# Side-chain swaps in a nanobody against a HicB-like antitoxin

The target is a HicB-like antitoxin of toxin-antitoxin system domain-containing protein from Synergistales.

Target sequence: MKRGKDVRVYPALLSEEGTYVNVRFPDLPGCVTFGEGYADAIVSARDALGGHLLCLEEDRDPLPVPTPVGKLRPEEGEVTVLIDVRLDTLRKEESQKSVSKNVTIPRWLNELALEAHVNFSSTLQEALRERLGV

Starting nanobody, numbered sequentially along the chain: EVQLVESGGGLVQPGGSLTLSCAASGFSVSSHVMAWYRQAPGKKRELVAGISVFGHTIYADSVKGRFTISRDNAKNSVYLQMNSLRAEDTAVYYCAATGPVPERPSGFFEYWGQGTLVTVSS

Folding the sequences together gives this model.
Amino acid sequence: MKRGKDVRVYPALLSEEGTYVNVRFPDLPGCVTFGEGYADAIVSARDALGGHLLCLEEDRDPLPVPTPVGKLRPEEGEVTVLIDVRLDTLRKEESQKSVSKNVTIPRWLNELALEAHVNFSSTLQEALRERLGV
Amino acid sequence: EVQLVESGGGLVQPGGSLTLSCAASGFSVSSHVMAWYRQAPGKKRELVAGISVFGHTIYADSVKGRFTISRDNAKNSVYLQMNSLRAEDTAVYYCAATGPVPERPSGFFEYWGQGTLVTVSS
């Protein structure tokens, strides 16, 4: 039975702007960040990569295949860095968070619920657990 | 159709405070790196503060501890809280955002506002 780690590695392209370092992921359009110096930029890049990959999974989008380093063509001033993330760890951390949902209900129902001092969050969670058999 | 509109600039005394706002349209501030730059007369434009998609912030050394960048996804806006203002903070302040795919190091921020003037003077 597989209990292993889910490690994903993507190349990032880093470029200096004064004392700041800009980061982009060629395989992940829109996955960009920056840091103050290379060390900070790498930490920020790992956070950006992890968050971007989780968003793709939540949207049920496929994770792109990383471009091999030898096939990258960095622009002038760009340096290639391989960034790794543990998706298994990130999934656990994300699943433990509560999320806010905006919902619309009829005014009459809202007024009755408020008069009865209903806890909307716990009521919604109970209904969802019942619907989902959990 | 992307626009960034800065507001909140004005004249303020040394030691005073201002809050700059940057309202975005045509994209979501929650999915782009956002930054504030400033340019004083006769000087190069410089980064003041930046905020990543996931909330990582950077600040120029000259403003650390005095300025705070923040993002309000519901209002699709970015803010710069400026405290303990000094004469050397006098500049036009620009809001900037990354594009979908940055092309080059010098072009990392594709979208720019028109700027709002901050004057710190007694």
């Amino acid at each position: 039975m597989k209990r292993g780690k889910d490690v994903r590695v993507y190349p990032a392209l880093l470029s200096e702007e004064g004392t700041y370092v800009n980061v982009r992921f060629p395989d992940l359009p829109g996955c960009v960040t920056f840091g103050e110096g290379y060390a900070d930029a790498i930490v920020s890049a790992r956070d950006a990569l992890g968050g971007h990959l989780l968003c793709l999974e939540e949207d049920r989008d496929p994770l792109p295949v990383p471009t091999p380093v030898g096939k990258l063509r960095p622009e002038e001033g760009e340096v290639t860095v391989l960034i790794d993330v543990r998706l298994d760890t990130l999934r656990k951390e994300e699943s433990q968070k509560s999320v806010s949902k905006n919902v619309t209900i009829p005014r009459w129902l809202n007024e009755l619920a408020l008069e009865a001092h209903v806890n909307f969050s716990s009521t919604l969670q109970e209904a969802l657990r019942e619907r989902l058999g959990v | 159709e992307v626009q960034l509109v800065e507001s909140g600039g004005g004249l303020v005394q040394p030691g005073g405070s201002l809050t700059l706002s940057c309202a975005a349209s045509g994209f979501s501030v929650s999915s782009h790196v956002m930054a504030w730059y400033r340019q004083a007369p006769g000087k190069k434009r410089e980064l003041v503060a930046g905020i990543s998609v996931f909330g990582h912030t950077i600040y120029a050394d000259s403003v650390k501890g005095r300025f705070t960048i923040s993002r309000d996804n519901a209002k699709n806006s970015v803010y710069l809280q400026m405290n303990s203002l000094r004469a050397e903070d006098t500049a036009v302040y620009y809001c900037a955002a990354t594009g979908p795919v940055p092309e080059r190091p010098s072009g990392f921020f594709e979208y720019w506002g028109q700027g709002t003037l901050v004057t710190v003077s007694s």

All structures here are computed, so every effect on binding is a prediction rather than a measurement.

1. P105Q, in CDR3, is predicted to bind about as well as the starting nanobody, which serves as the template until a better variant replaces it. The proline only grazes target residues S15, E17, N22, E76 and E78, and the glutamine only grazes target E75. Neither side chain is firmly engaged, which may be why trading a rigid ring for a flexible amide matters so little. The template keeps P105.

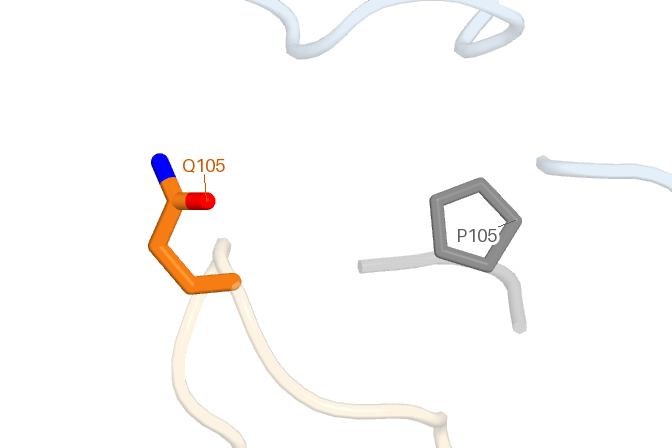
P105Q with the old binder overlaid on the new pose, the old side chain gray and the new one orange; target residues, blue in close-ups, are too distant to appear here. The close-ups each come from a single predicted structure, whose polar contacts are dashed; only those that persist from model to model count as bonds in the text.

2. S31G/S52G, spanning CDR1 and CDR2, is predicted to bind worse and is set aside. In the template, S31 has no consistent contact with the target, while S52 lightly brushes target T33 and F34. The variant cannot be placed reliably on the target. Glycine removes the side chain and frees the backbone, so the loops may hold their shape less well, but neither swap can be blamed individually.

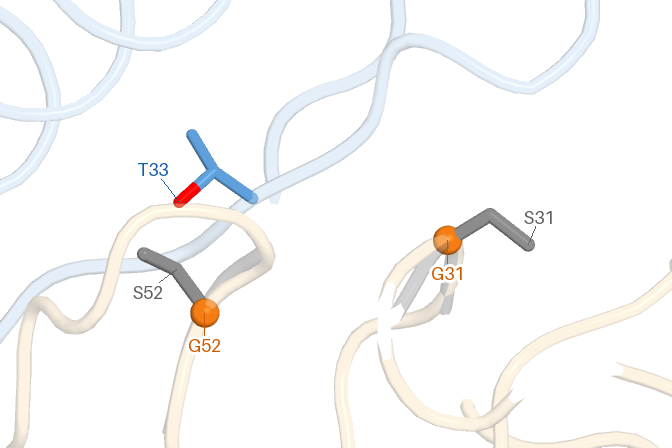
S31G/S52G overlaid on the template's pose, with target T33.

3. With P102E in CDR3, the nanobody is predicted to bind worse. The proline rests against target V32, a hydrophobic strand residue, whereas the glutamate variant has no dependable modeled pose. A plausible reason is that a carboxylate is costly to strip of water and gains little beside a valine. The swap is not kept.

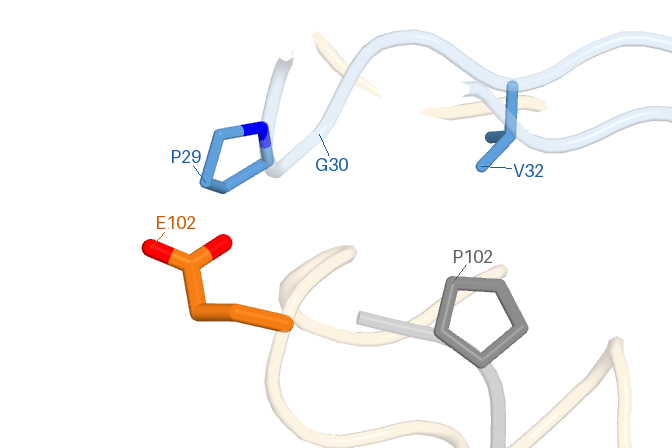
P102E overlaid on the template's pose, with target P29, G30 and V32.

4. P100L/P105L replaces two CDR3 prolines and leaves predicted binding about the same. Binder position 100 goes from a faint contact with target G30 to a hydrogen bond between their backbones, and L105 settles against target S15, which the proline only skims. These gains may be offset by the loss of proline's stiffness, though the contacts alone do not explain the tie. The template is unchanged.

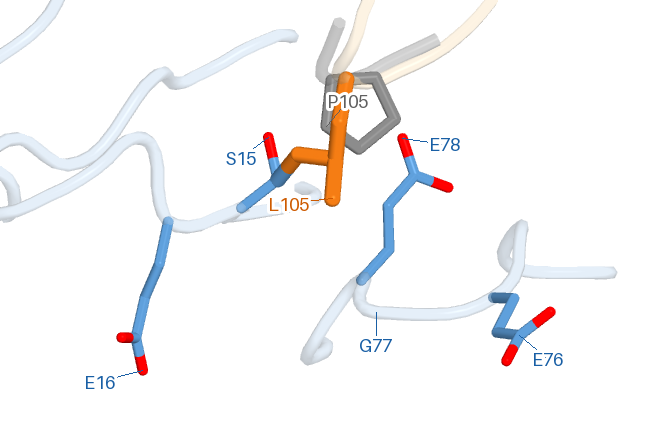
The P105L swap of this pair, with target S15, E16, E76, G77 and E78.

5. I58H, in CDR2, is predicted to bind far worse. The isoleucine lies against target Y20, F34 and G35, a strand surface formed by aromatic rings and a glycine. With histidine, no reliable pose emerges. The flat, polar imidazole probably substitutes poorly for a branched hydrocarbon on this patch, and I58 stays.

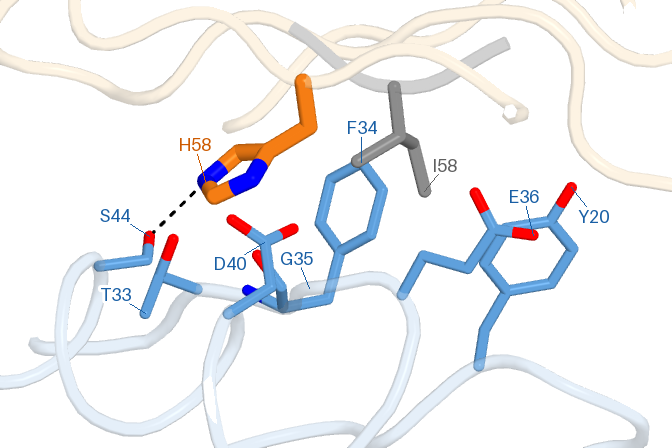
I58H with target Y20, F34, G35 and their neighbors.

6. The CDR2 swap F54Y makes no appreciable difference to predicted binding. Both rings sit against A48 and G51 on a target helix, where small residues leave room for a broad side chain. Tyrosine adds a hydrogen bond to the backbone of target H52, but that bond may only repay the cost of taking the hydroxyl out of water. The template retains F54.

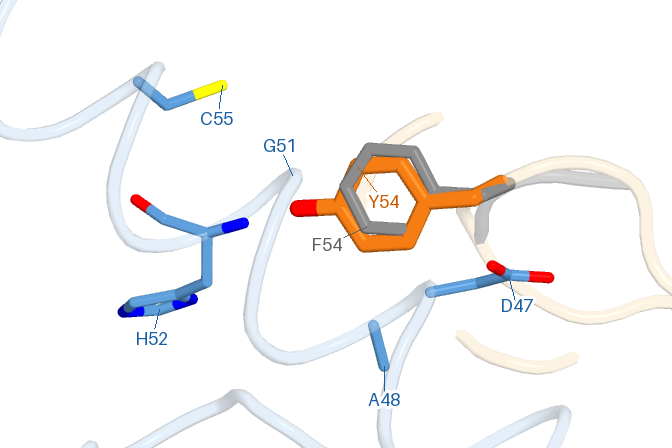
F54Y with target D47, A48, G51, H52 and C55.

7. P105L on its own is predicted to bind much like the template. As in variant 4, leucine replaces the proline's glancing contacts with packing against target S15. Proline, glutamine and leucine all fare similarly here, which suggests that this CDR3 position is tolerant and contributes little through its side chain. The swap is not carried forward.

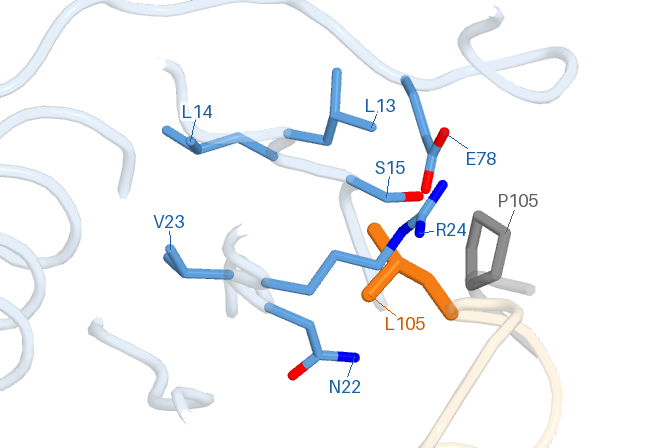
P105L with target S15, N22, R24, E78 and nearby residues.

8. For I58Y in CDR2, the prediction is far worse binding. The template's isoleucine fits against target Y20, F34 and G35, but the tyrosine variant cannot be positioned with confidence. Taken with I58H, this suggests that the site is a poor match for rigid rings bearing polar groups. An aromatic target patch does not necessarily favor an aromatic partner, and I58 remains.

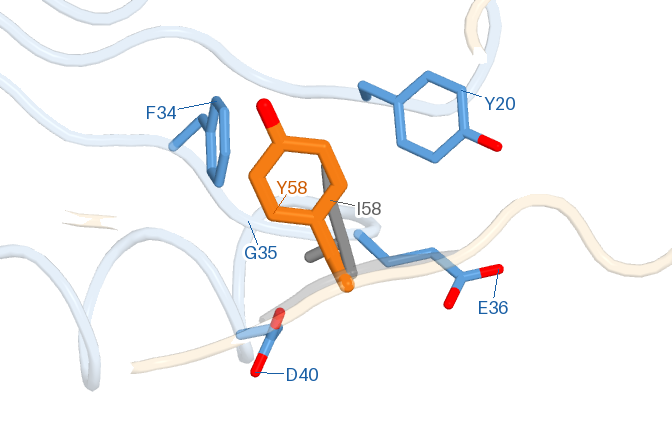
I58Y overlaid on the template's pose, with target Y20, F34, G35, E36 and D40.

9. S52A, in CDR2, is predicted to bind better. Serine makes only marginal contact with target T33 and F34, whereas alanine packs against the F34 ring. The swap removes just a hydroxyl, so the likely benefit is a small, wholly nonpolar side chain beside a hydrophobic surface. This variant becomes the template.

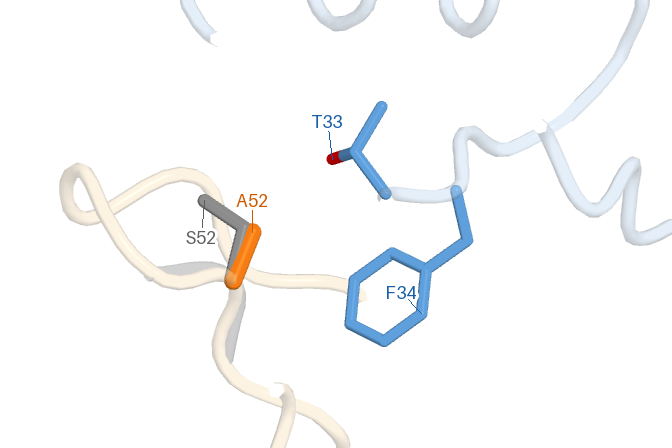
S52A with target T33 and F34.

10. V33L, in CDR1, is predicted to bind on a par with the new template. Valine already lies against target V32 and F34, and the longer leucine reaches target T33 as well. Elsewhere, binder D61 no longer sits close to the like-charged target E36. Both changes look favorable, so the contacts do not account for the level result. The template keeps V33.

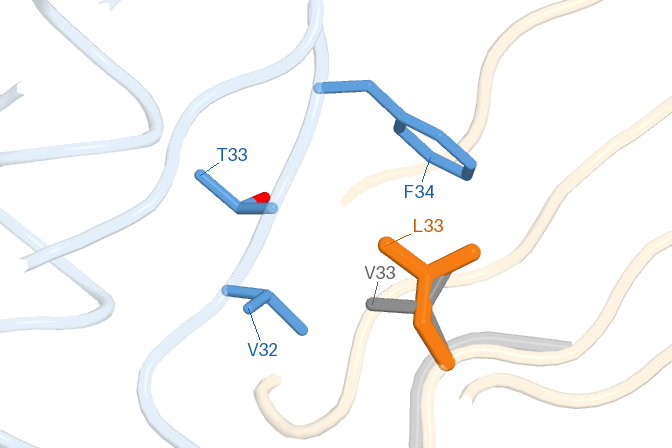
V33L with target V32, T33 and F34.

11. A52S/P100E, in CDR2 and CDR3, is predicted to bind worse. Restoring serine exchanges the alanine's packing on target F34 for slight contact with T33 and F34. At binder position 100, glutamate merely skims target G30, as proline does. Undoing the gain of variant 9 could explain the decline, although P100E is not tested alone and may contribute. Neither swap is kept.

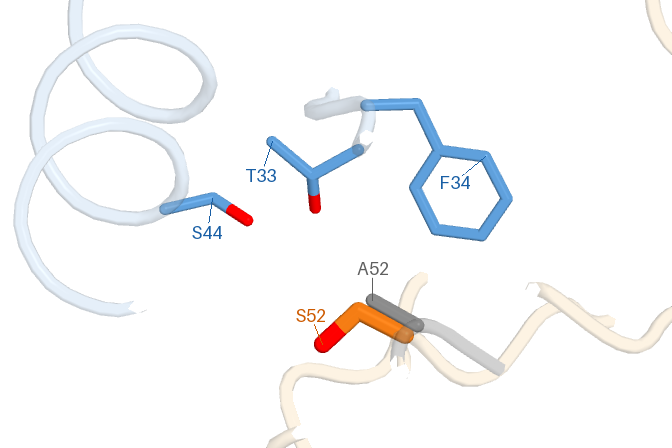
The A52S swap of this pair, with target T33, F34 and S44.

12. With P102V in CDR3, the nanobody is predicted to bind far better. In the current template, P102 has no persistent target contact. Valine packs against target R24 and V32, and its backbone hydrogen-bonds to that of target P29. The backbone of binder E103 also gains a hydrogen bond to target R24, and binder D61 is no longer near target E36. Unlike proline, valine has a backbone NH to donate, but so does the glutamate of variant 3, so the compact hydrophobic side chain probably matters too. The template now carries S52A/P102V.

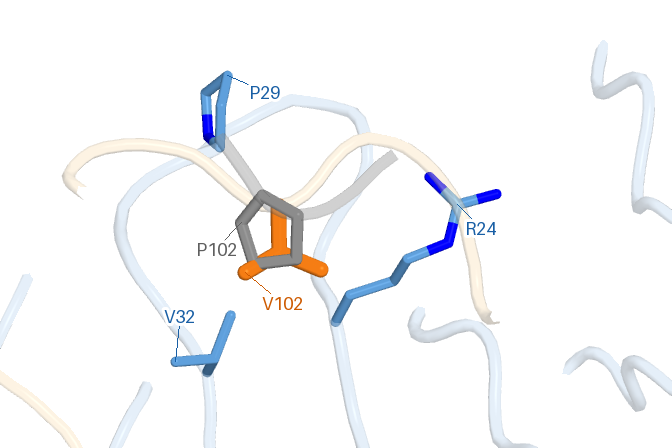
P102V with target R24, P29 and V32.

13. V33L/T57I, in CDR1 and CDR2, leaves predicted binding essentially unchanged. Leucine again adds target T33 to the valine's contacts with V32 and F34. Binder T57 only just reaches target E36, and isoleucine there makes no lasting contact. The tie fits with V33L being neutral in variant 10 and with position 57 lying at the margin of the interface. The template stays as it is.

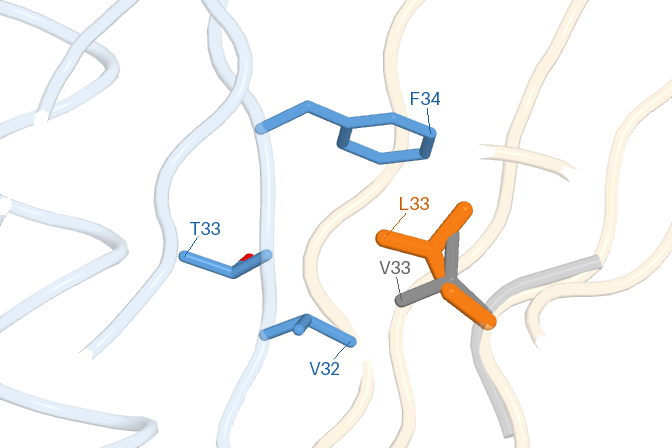
The V33L swap of this pair, with target V32, T33 and F34.

14. V33L/F109Y, in CDR1 and CDR3, is predicted to bind better. L33 covers target V32, T33 and F34 as before. Binder F109 packs against target F34, while Y109 makes only light contact with E17 and F34, so the contacts offer no clear explanation. V33L brings no gain in variants 10 and 13, which points to the tyrosine or to the combination, but F109Y is not tested alone. Both swaps enter the template.

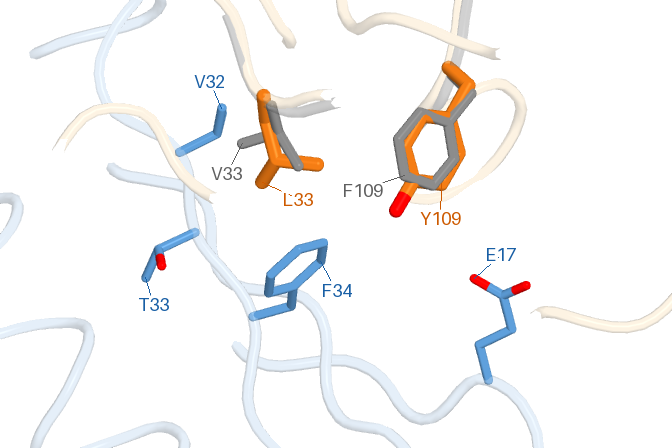
V33L/F109Y with target E17, V32, T33 and F34.

15. The CDR3 swap Y109L gives a variant predicted to bind worse. The tyrosine's light contacts with target E17 and F34 disappear, and leucine finds no steady partner. Other contacts go too: binder Y37 stops packing against target E17, the backbone of binder Y59 loses its hydrogen bond to target Y20, and binder R104 no longer rests on target E75. The ring may therefore brace the surrounding interface more than its own contacts suggest. Y109 is retained.

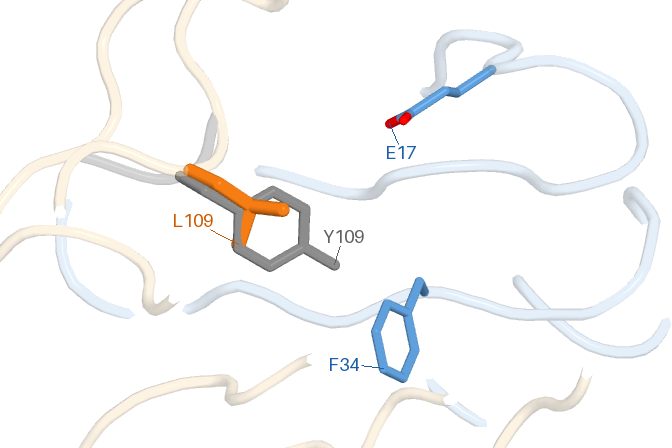
Y109L with target E17 and F34.

16. R104S, in CDR3, is predicted to bind neither better nor worse. Arginine lies against E75 in a target loop, and serine hydrogen-bonds to the same residue. One modest interaction seems to replace another, and the positive charge appears dispensable despite the nearby glutamate. The template keeps R104.

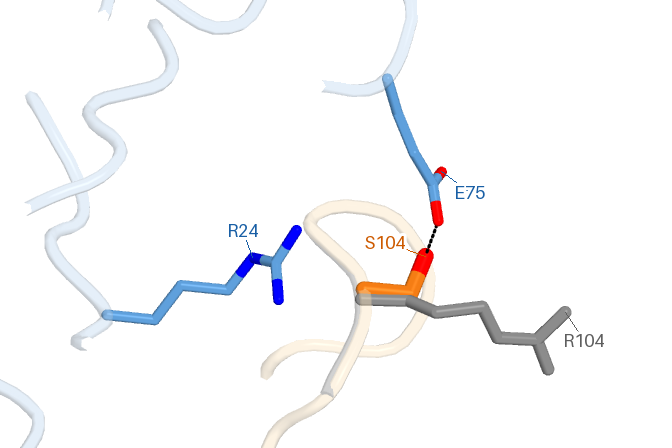
R104S with target R24 and E75.

17. L33F, in CDR1, is predicted to bind far worse. Leucine fits along target V32, T33 and F34, whereas the phenylalanine variant yields no trustworthy pose. Since both valine and leucine are accommodated, the likely problem is size and shape: a rigid ring may not fit between the binder and this target strand. L33 stays.

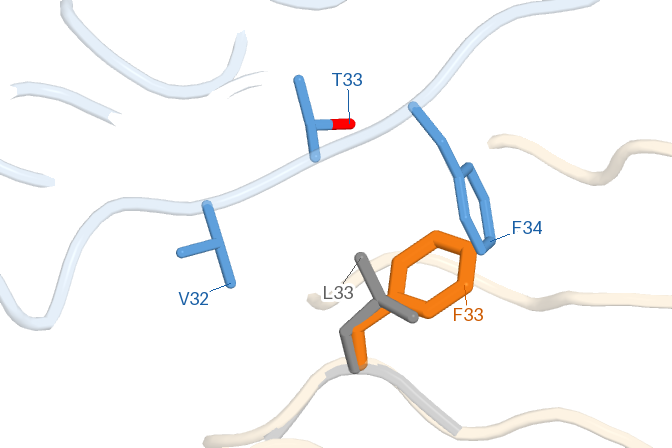
L33F overlaid on the template's pose, with target V32, T33 and F34.

The best design overall is variant 14, which carries V33L/S52A/P102V/F109Y relative to the start. It is predicted to bind far better than the starting nanobody, and its interface is modeled with confidence.

Final sequence: EVQLVESGGGLVQPGGSLTLSCAASGFSVSSHLMAWYRQAPGKKRELVAGIAVFGHTIYADSVKGRFTISRDNAKNSVYLQMNSLRAEDTAVYYCAATGPVVERPSGFYEYWGQGTLVTVSS

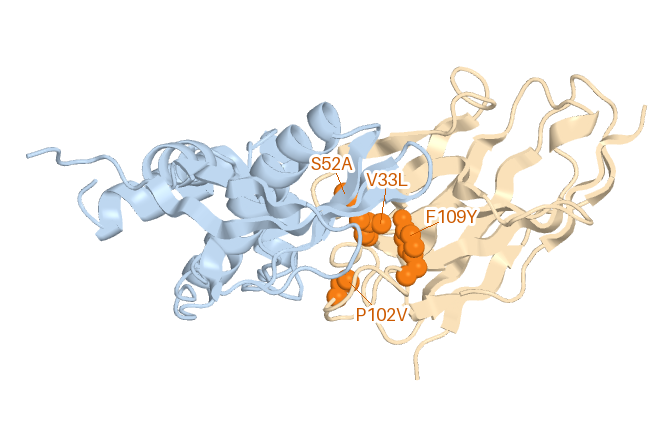
The whole final complex, with the target pale blue, the binder pale orange and the side chains of V33L/S52A/P102V/F109Y as orange spheres.

Against this target, the predictions favor nonpolar side chains of well-matched size along the strand from V32 to G35 and the adjacent Y20. On the binder, that means isoleucine at 58, alanine at 52, and leucine or valine at 33. The largest predicted gain comes from valine at 102, which combines packing on target R24 and V32 with a backbone hydrogen bond to P29. At binder position 109 an aromatic ring is favored, with tyrosine alongside L33 the best combination tried.

Other modeled contacts surround this center. Binder F54 lies on the target helix at A48 and G51, where tyrosine serves about equally well. Binder Y37 and H56 hydrogen-bond to target E17 and D40, respectively, and binder K64 forms a salt bridge with target E36. Binder L47 covers target Y20, while binder T98 and F108 meet target V32. Apart from F54, these residues are never swapped, so their individual importance is untested. Binder positions 104 and 105 accept the alternatives tried without a predicted gain.

The predictions argue against histidine or tyrosine at binder position 58, phenylalanine at 33, glutamate at 102, leucine at 109, and paired glycines at 31 and 52. They favor a snug hydrophobic fit on the target's strands, with polar contacts around it.